The target is a DUF3127 domain-containing protein from Fipvunavirus.

Target sequence: MKVIGRRVLVEQTMTKKQTKIILTGKSAPEETFDITFKVLQLGEECPEGIINVGDVPIFTKHVDFHGAKIIEEVKDVKTILHTIVYYDEIIGVE

Starting binder sequence: SDDEVVDRHAEQAGLFLKSRFSREARRVLKEESYRAVRRVRDKVGMSASDLYFRIVQAAIKARARSPEEVKRAVRRFVERALQ

A model of the two together, with the target as the first chain:
């Protein structure tokens, strides 16, 4: 997939992880869903050098996602999607 | 409770689900997930967490978009799990 204009291709990964809980009155570790994001591609109208491929984006509260393509599934463990956001909906990187 | 596990995971997966499903489809996914987990959990020996994750994967794998497609995908998951 190739993004154009002022758009950014973002990878989203949903992973099921076991939380690290020390059992002080609780029975067993709890599982959590962990969502991670990564910038994969910036369209040609995006400013250079501010947001880079590999960055972990932080989005506005009202971010709107366009398209969702399944890239990888690992049963009970991980699902990876590619989606598109507008550059301006990224308010920072980690 | 099983419903509380579904609630927690739906919240944790919030942006991921928002990127894939409309608001109404997400509401239906959550409601059908409550029913599916309650019906299936004890019969297949899986945790509510594992079941919810699989339900989300099943809906995505079925390419469900509309609320009705999501409902159908989750119910098909239940049918297969109870065979």
């Amino acid at each position: 997939m190739k993004v154009i204009g002022r758009r950014v291709l973002v990878e989203q990964t949903m992973t099921k992880k076991q939380t690290k809980i020390i059992l002080t009155g609780k029975s067993a570790p709890e599982e959590t869903f962990d969502i991670t994001f990564k910038v994969l591609q910036l369209g040609e109208e995006c400013p250079e050098g501010i947001i880079n491929v590999g960055d972990v984006p932080i989005f506005t509260k009202h971010v709107d996602f366009h398209g969702a393509k399944i890239i990888e599934e690992v049963k009970d463990v991980k699902t990876i999607l590619h989606t598109i956001v507008y550059y301006d909906e990224i308010i920072g990187v980690e | 409770s099983d419903d509380e596990v579904v609630d927690r995971h739906a919240e944790q997966a919030g942006l991921f689900l928002k990127s894939r499903f409309s608001r109404e489809a997400r509401r239906v996914l959550k409601e059908e997930s409550y029913r599916a987990v309650r019906r299936v959990r004890d019969k297949v020996g899986m945790s509510a967490s594992d079941l919810y994750f699989r339900i989300v994967q099943a809906a995505i794998k079925a390419r469900a978009r509309s609320p009705e497609e999501v409902k159908r995908a989750v119910r098909r998951f239940v049918e297969r799990a109870l065979q």

All structures and binding outcomes here are computed predictions, not measurements.

## Mutant 1: p.Ser19Ala + p.Arg20Tyr

The modelled interface after p.Ser19Ala + p.Arg20Tyr is plausibly more stable, and this mutant becomes the incumbent. In binder helix 1, position 19 gives up a hydrogen bond to target Gln12, keeps target Phe65 and adds Thr83. Tyr20 rests against target Ile70 and Leu81, where arginine only grazed the surface. Both changes seem to suit a nonpolar patch, though their contributions cannot be separated.

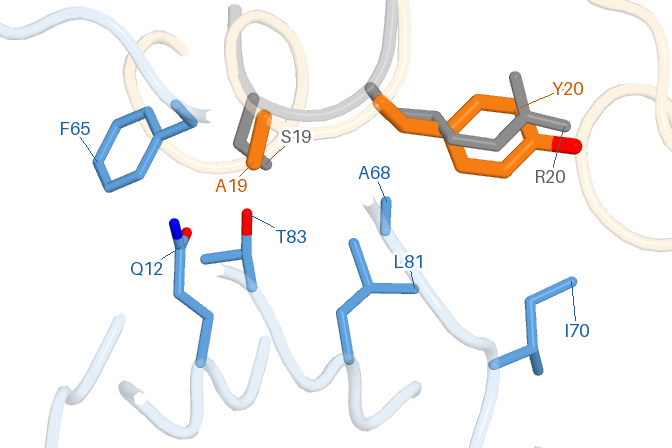
p.Ser19Ala + p.Arg20Tyr, with old side chains gray, new ones orange, and target residues including Gln12, Phe65, Ile70 and Leu81 blue. Only one of the repeated predictions is pictured each time, with dashes for its possible hydrogen bonds; the text counts only contacts that most of the models share.

## Mutant 2: p.Ser47His

Against the incumbent, p.Ser47His is predicted to leave binding about unchanged, and it is not kept. This binder loop residue loses its hydrogen bond to target Glu31, and histidine finds no lasting partner. Either the bond matters little or new contacts with target Glu73 elsewhere compensate.

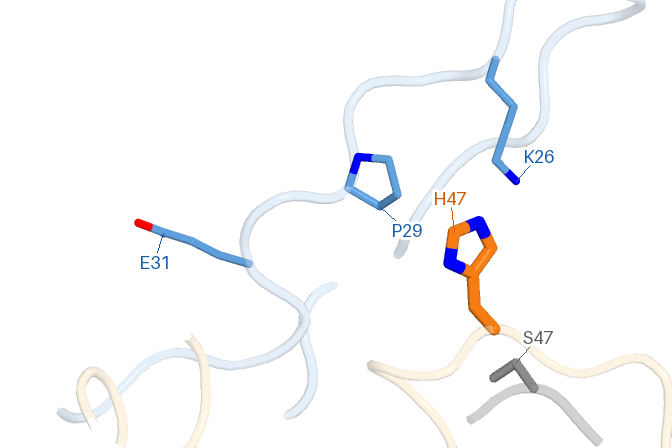
p.Ser47His with target Lys26, Pro29 and Glu31.

## Mutant 3: p.His9Arg + p.Phe53Glu

Bottom line on p.His9Arg + p.Phe53Glu: much poorer predicted binding. In the incumbent, His9 of helix 1 lies against target Thr32 and Phe33, while Phe53 of helix 3 sits among target Met14, Lys16, Phe33, Asp76 and Val77. The mutant cannot be placed reliably on the target. Burying a charge at 53 is a likely cost, but either mutation could be responsible.

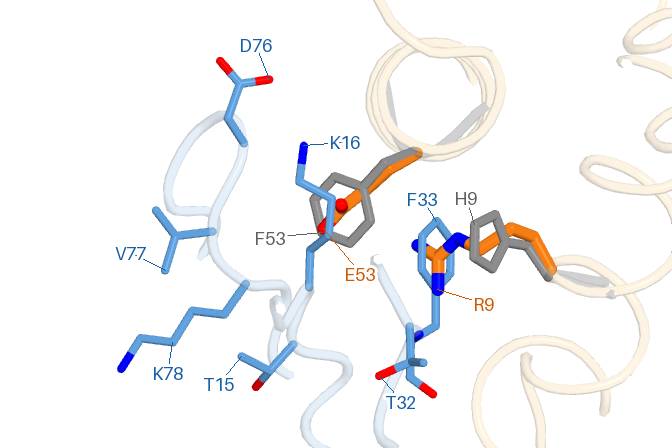
p.His9Arg + p.Phe53Glu overlaid on the incumbent's pose, with target Lys16, Thr32, Phe33 and Asp76.

## Mutant 4: p.Tyr20Glu + p.Ser49Arg + p.Phe53Tyr

The interface after p.Tyr20Glu + p.Ser49Arg + p.Phe53Tyr is predicted to be far less stable, with no dependable binding mode. Glutamate replaces a binder ring that covered nonpolar target residues, bulky arginine replaces a helix 3 serine bonded to target Glu31, and the ring at 53 gains a hydroxyl. Any of these could disturb the fit.

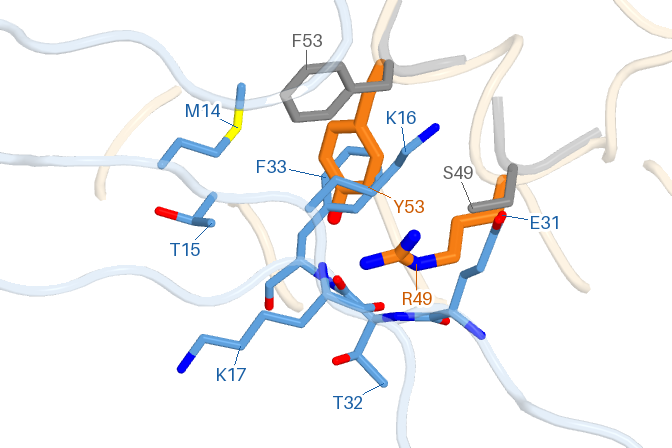
p.Ser49Arg + p.Phe53Tyr overlaid on the incumbent's pose, with target Met14, Lys16, Glu31 and Phe33.

## Mutant 5: p.Phe53Met

Against the incumbent, p.Phe53Met is predicted to give a much poorer binder. This mutation alone leaves the docking uncertain. Methionine is still hydrophobic, so the site between target Met14, Lys16 and Phe33 probably needs the flat, rigid shape of phenylalanine too.

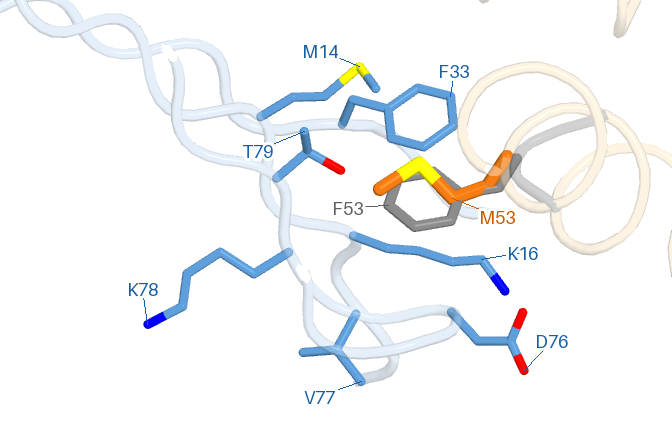
p.Phe53Met with target Met14, Lys16, Phe33 and Val77.

## Mutant 6: p.Asp50Glu + p.Phe53Ile + p.Arg65Glu

Bottom line on p.Asp50Glu + p.Phe53Ile + p.Arg65Glu: far weaker expected binding, and no trustworthy complex. In the incumbent, Asp50 of helix 3 forms a salt bridge with target Lys16, and loop residue Arg65 bonds to the backbone of target Ala68. Losing binder Phe53 may be explanation enough, given mutant 5, so little can be inferred about the other mutations.

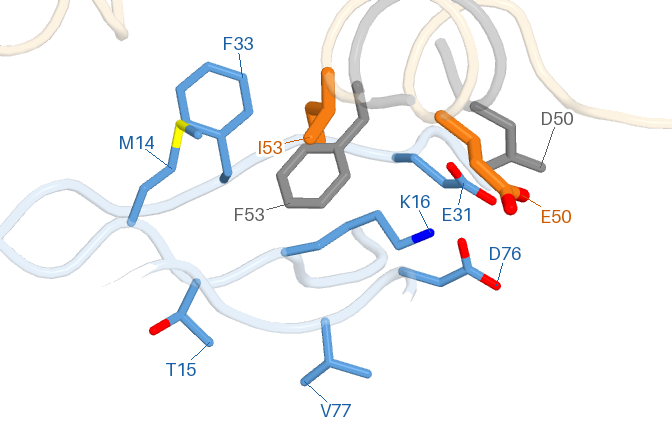
p.Asp50Glu + p.Phe53Ile with target Met14, Lys16, Glu31 and Phe33.

## Mutant 7: p.His9Leu + p.Leu15Tyr + p.Ser49Ala

The computed interface after p.His9Leu + p.Leu15Tyr + p.Ser49Ala is plausibly more stable, and this mutant replaces mutant 1 as the incumbent. Tyr15 in binder helix 1 keeps leucine's contacts with target Phe37 and Phe65, reaches target Val63, and bonds through its backbone to target Gln12. Binder Leu9 retains histidine's partners, while Ala49 still touches target Glu31 without the hydrogen bond. Fuller coverage of the aromatic patch may explain the gain, but no mutation is isolated.

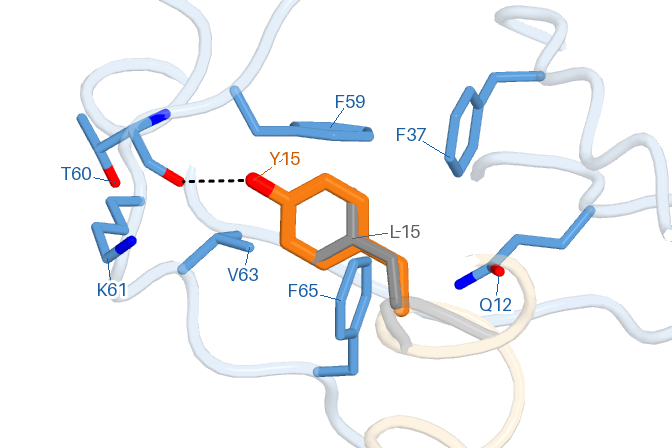
p.Leu15Tyr with target Gln12, Phe37, Val63 and Phe65.

## Mutant 8: p.Phe16Val

Against the incumbent, p.Phe16Val is predicted to leave a far poorer binder, with no settled position on the target. Phe16 in binder helix 1 nestles against target Gln12, Met14, Thr79 and Leu81. Valine is probably too short to span these strand residues, and its branching is also less favorable in a helix.

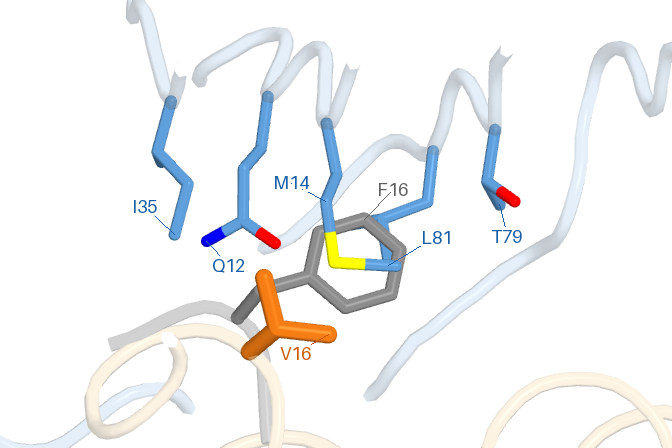
p.Phe16Val with target Gln12, Met14, Ile35, Thr79 and Leu81.

## Mutant 9: p.Tyr15Arg

Bottom line on p.Tyr15Arg: sharply poorer predicted binding. No reliable complex emerges to show what arginine does. The tyrosine covered target Phe37, Val63 and Phe65, a hydrophobic surface that presumably offers little to a charged group.

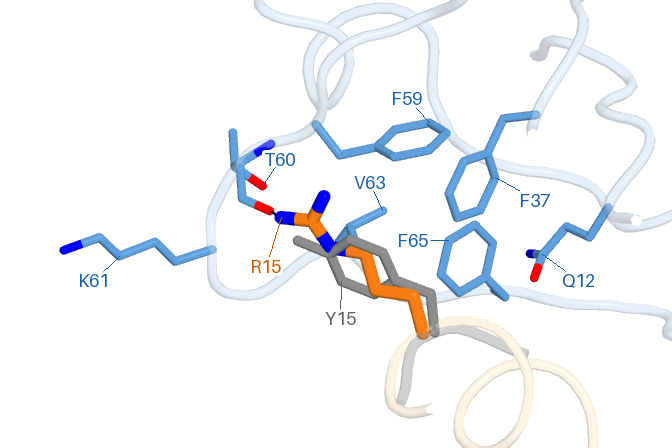
p.Tyr15Arg with target Phe37, Lys61, Val63 and Phe65.

## Mutant 10: p.Val56Ile

The modelled interface after p.Val56Ile is plausibly much more stable, making this the new incumbent. Valine in binder helix 3 only brushed target Met14, whereas isoleucine presses against target Phe33. The extra carbon likely fills a gap beside a ring that binder Leu9, Tyr52 and Phe53 already contact.

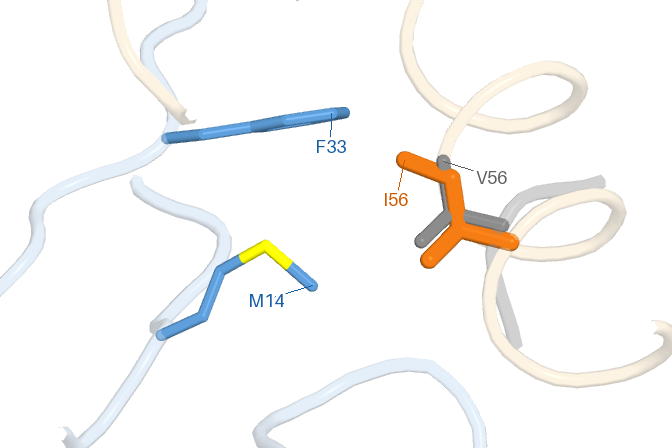
p.Val56Ile with target Met14 and Phe33.

## Mutant 11: p.Leu9His + p.Tyr15Phe

Against the incumbent, p.Leu9His + p.Tyr15Phe is predicted to make a poorer binder. His9 adds a hydrogen bond to the backbone of target Glu31, and Phe15 gains target Phe59 but loses the backbone bond to target Gln12. Binder Arg8 also loses its salt bridge to target Glu30 and its own bond to the Glu31 backbone. These losses may outweigh the gains.

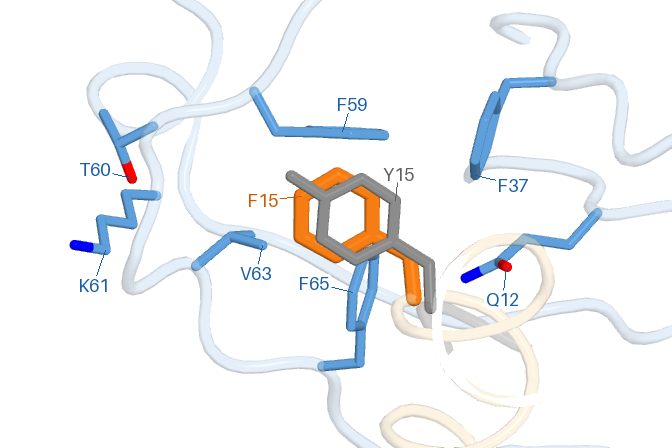
p.Tyr15Phe with target Gln12, Phe37, Phe59 and Phe65.

## Mutant 12: p.Leu9Asn + p.Tyr15Leu + p.Ala19Ser

Bottom line on p.Leu9Asn + p.Tyr15Leu + p.Ala19Ser: much weaker computed binding. Binder Asn9 bonds to the target backbone at Glu30 and Thr32, and Ser19 to target Gln12. However, position 15 no longer reaches target Val63, position 19 leaves target Leu81, and contacts with target Glu31 fall away. The new polar bonds apparently fail to repay these losses.

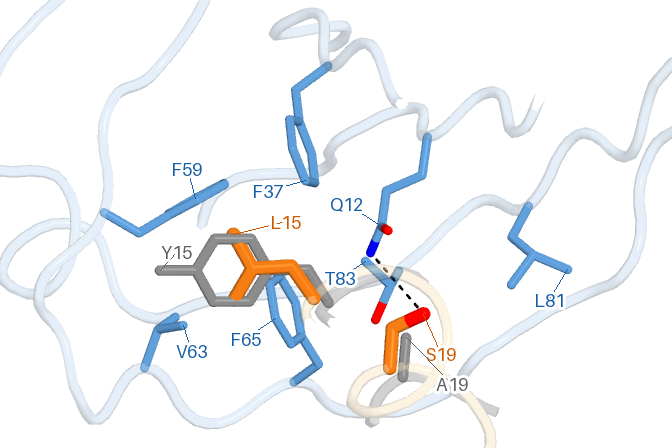
p.Tyr15Leu + p.Ala19Ser with target Gln12, Val63, Phe65 and Leu81.

## Mutant 13: p.Asp50Tyr

The interface after p.Asp50Tyr is expected to be far less stable. Tyrosine lies against target Lys16 and Glu31 and removes the like-charge pairing with Glu31, but it sacrifices the salt bridge to Lys16. That bridge seems worth more than the added packing.

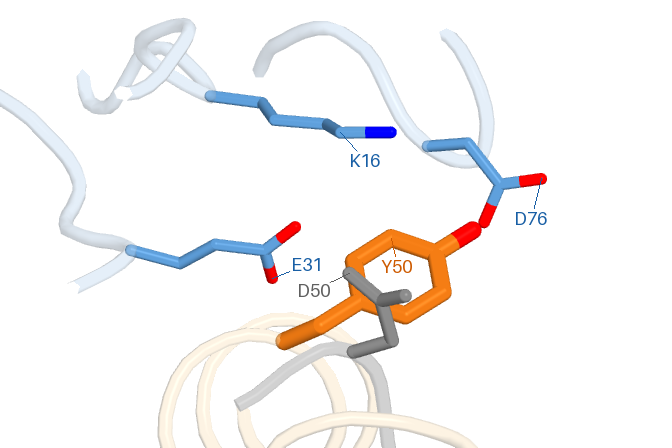
p.Asp50Tyr with target Lys16, Glu31 and Asp76.

## Mutant 14: p.Tyr15Phe + p.Ser47Met + p.Tyr52Trp

Against the incumbent, p.Tyr15Phe + p.Ser47Met + p.Tyr52Trp is predicted to yield a much poorer binder. Phe15 keeps tyrosine's contacts and adds target Phe59, Met47 drops the bond to target Glu31, and Trp52 in helix 3 stays on target Phe33. Binder Ala13 loses touch with that ring, but such modest shifts do not explain so large a decline.

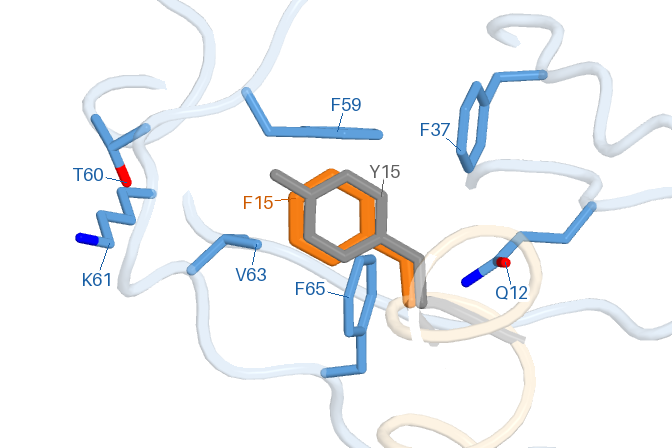
p.Tyr15Phe with target Phe37, Phe59, Val63 and Phe65.

## Mutant 15: p.Arg8Asn + p.Phe16Leu

Bottom line on p.Arg8Asn + p.Phe16Leu: far poorer predicted binding, without a credible docked structure. Binder helix 1 loses both the charge that paired with target Glu30 and the ring beside target Met14 and Ile35. The result fits a need for Phe16, although losing Arg8 may contribute.

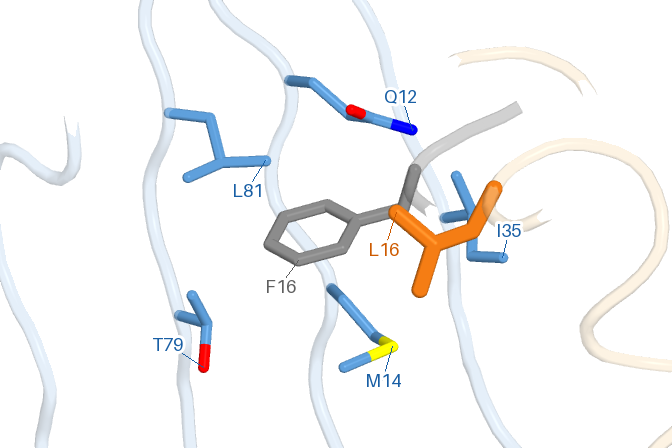
p.Phe16Leu with target Gln12, Met14, Ile35, Thr79 and Leu81.

## Mutant 16: p.Lys18Arg

The modelled interface after p.Lys18Arg is plausibly as stable as before, so the incumbent stays. At this helix 1 position, either residue bonds to the backbone of target Val63. Arginine lacks lysine's contact with target Phe65, apparently at little cost.

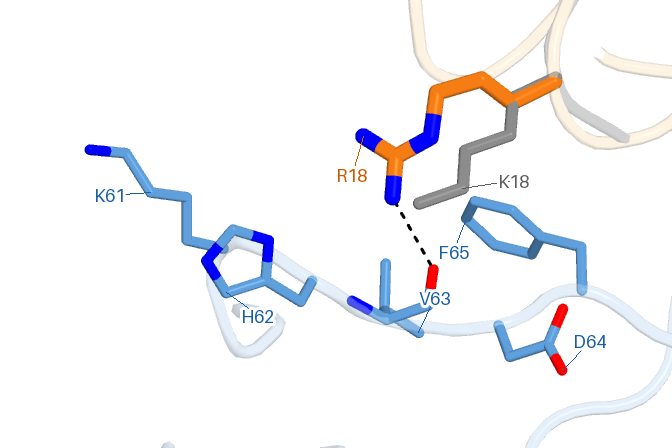
p.Lys18Arg with target Val63, Asp64 and Phe65.

## Mutant 17: p.Ala19Leu + p.Ile60Gly

Against the incumbent, p.Ala19Leu + p.Ile60Gly is predicted to produce a far poorer binder whose placement is unresolved. Leucine may overfill the space by target Phe65 and Leu81. Glycine removes the side chain that met target Ile70 and may loosen binder helix 3. The effects cannot be told apart.

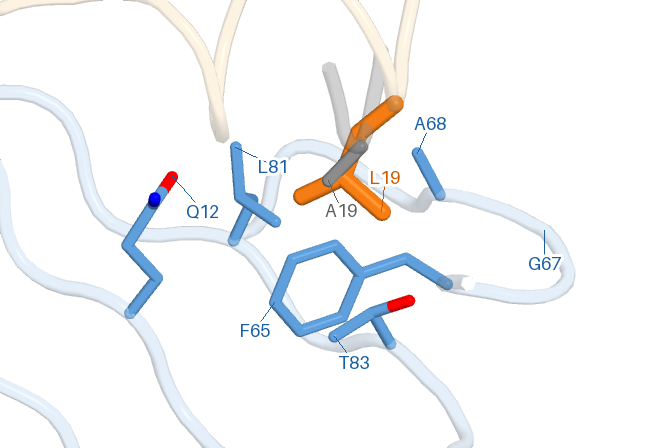
p.Ala19Leu with target Gln12, Phe65, Leu81 and Thr83.

## Mutant 18: p.Leu9Phe + p.Gln57Ser

Bottom line on p.Leu9Phe + p.Gln57Ser: much poorer expected binding. Gln57 in binder helix 3 hydrogen-bonds to target Thr79 and the backbones of target Val74, Asp76 and Lys78, while serine scarcely reaches Thr79. Binder Phe9 adds contact with target Glu31, but its helix neighbors lose some packing. The missing glutamine network is the likelier cause, though it is not tested alone.

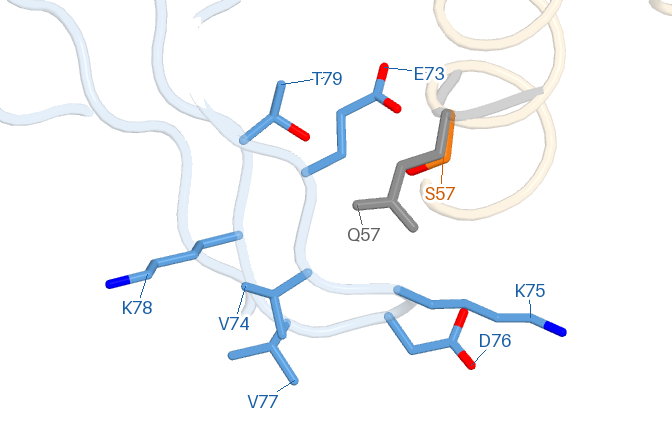
p.Gln57Ser with target Val74, Asp76, Lys78 and Thr79.

## Mutant 19: p.Tyr15Phe + p.Arg54Met

The computed interface after p.Tyr15Phe + p.Arg54Met is plausibly less stable. Met54 in binder helix 3 still touches target Asp76 and avoids the like charge of target Lys75, but forfeits the salt bridge to Asp76. Binder Phe15 again adds target Phe59. The cost could lie in the lost bridge, the lost tyrosine hydroxyl or both.

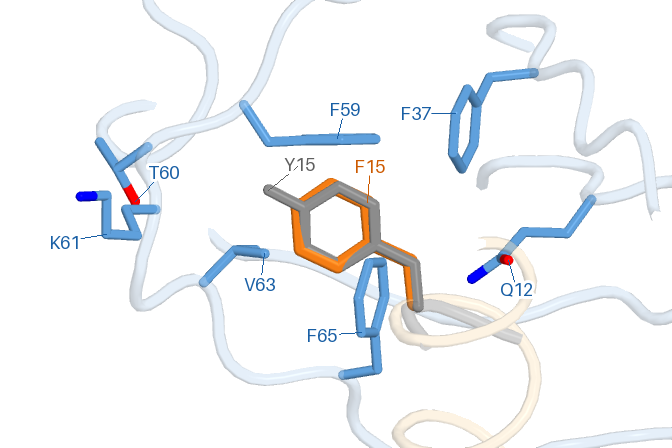
p.Tyr15Phe with target Gln12, Phe37, Phe59 and Val63.

## The final design and what the target favors

The best design is mutant 10, predicted to bind far better than the start through a confidently modelled interface. It carries p.His9Leu + p.Leu15Tyr + p.Ser19Ala + p.Arg20Tyr + p.Ser49Ala + p.Val56Ile.

Final binder sequence: SDDEVVDRLAEQAGYFLKAYFSREARRVLKEESYRAVRRVRDKVGMSAADLYFRIIQAAIKARARSPEEVKRAVRRFVERALQ

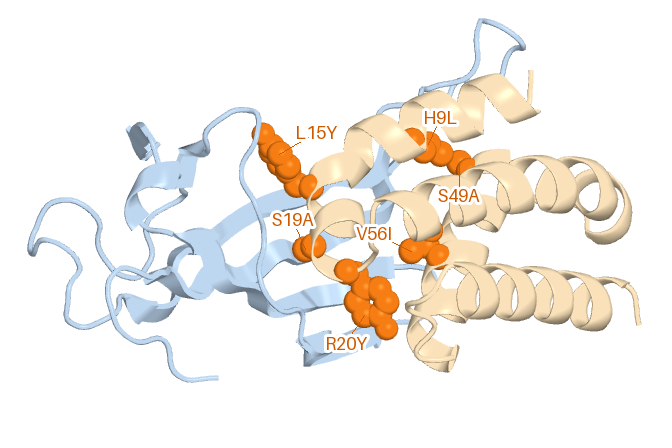
The final complex, with the target pale blue, the binder pale orange, and side chains that differ from the start as orange spheres.

The predictions favor a closely fitted hydrophobic face on binder helices 1 and 3. Single mutations give the clearest support for Phe53 and Ile56 around target Phe33, Phe16 against target Met14 and Leu81, and Tyr15 over target Phe37, Val63 and Phe65. Binder Leu9, Ala19, Tyr20 and Ala49 are favored only as parts of combinations.

Around that core, the predictions favor binder Asp50 paired with target Lys16. Less directly, they support Gln57 reaching the target backbone, Arg8 paired with target Glu30, and Arg54 with target Asp76. Histidine at binder position 47 and arginine at 18 appear tolerated.

They argue against replacing binder Phe53, shrinking Phe16, putting arginine at 15, or trading the salt bridge at 50 for bulk. Phenylalanine at 15 also warrants caution: it is never tested alone, but every mutant carrying it is predicted to bind worse despite the added contact.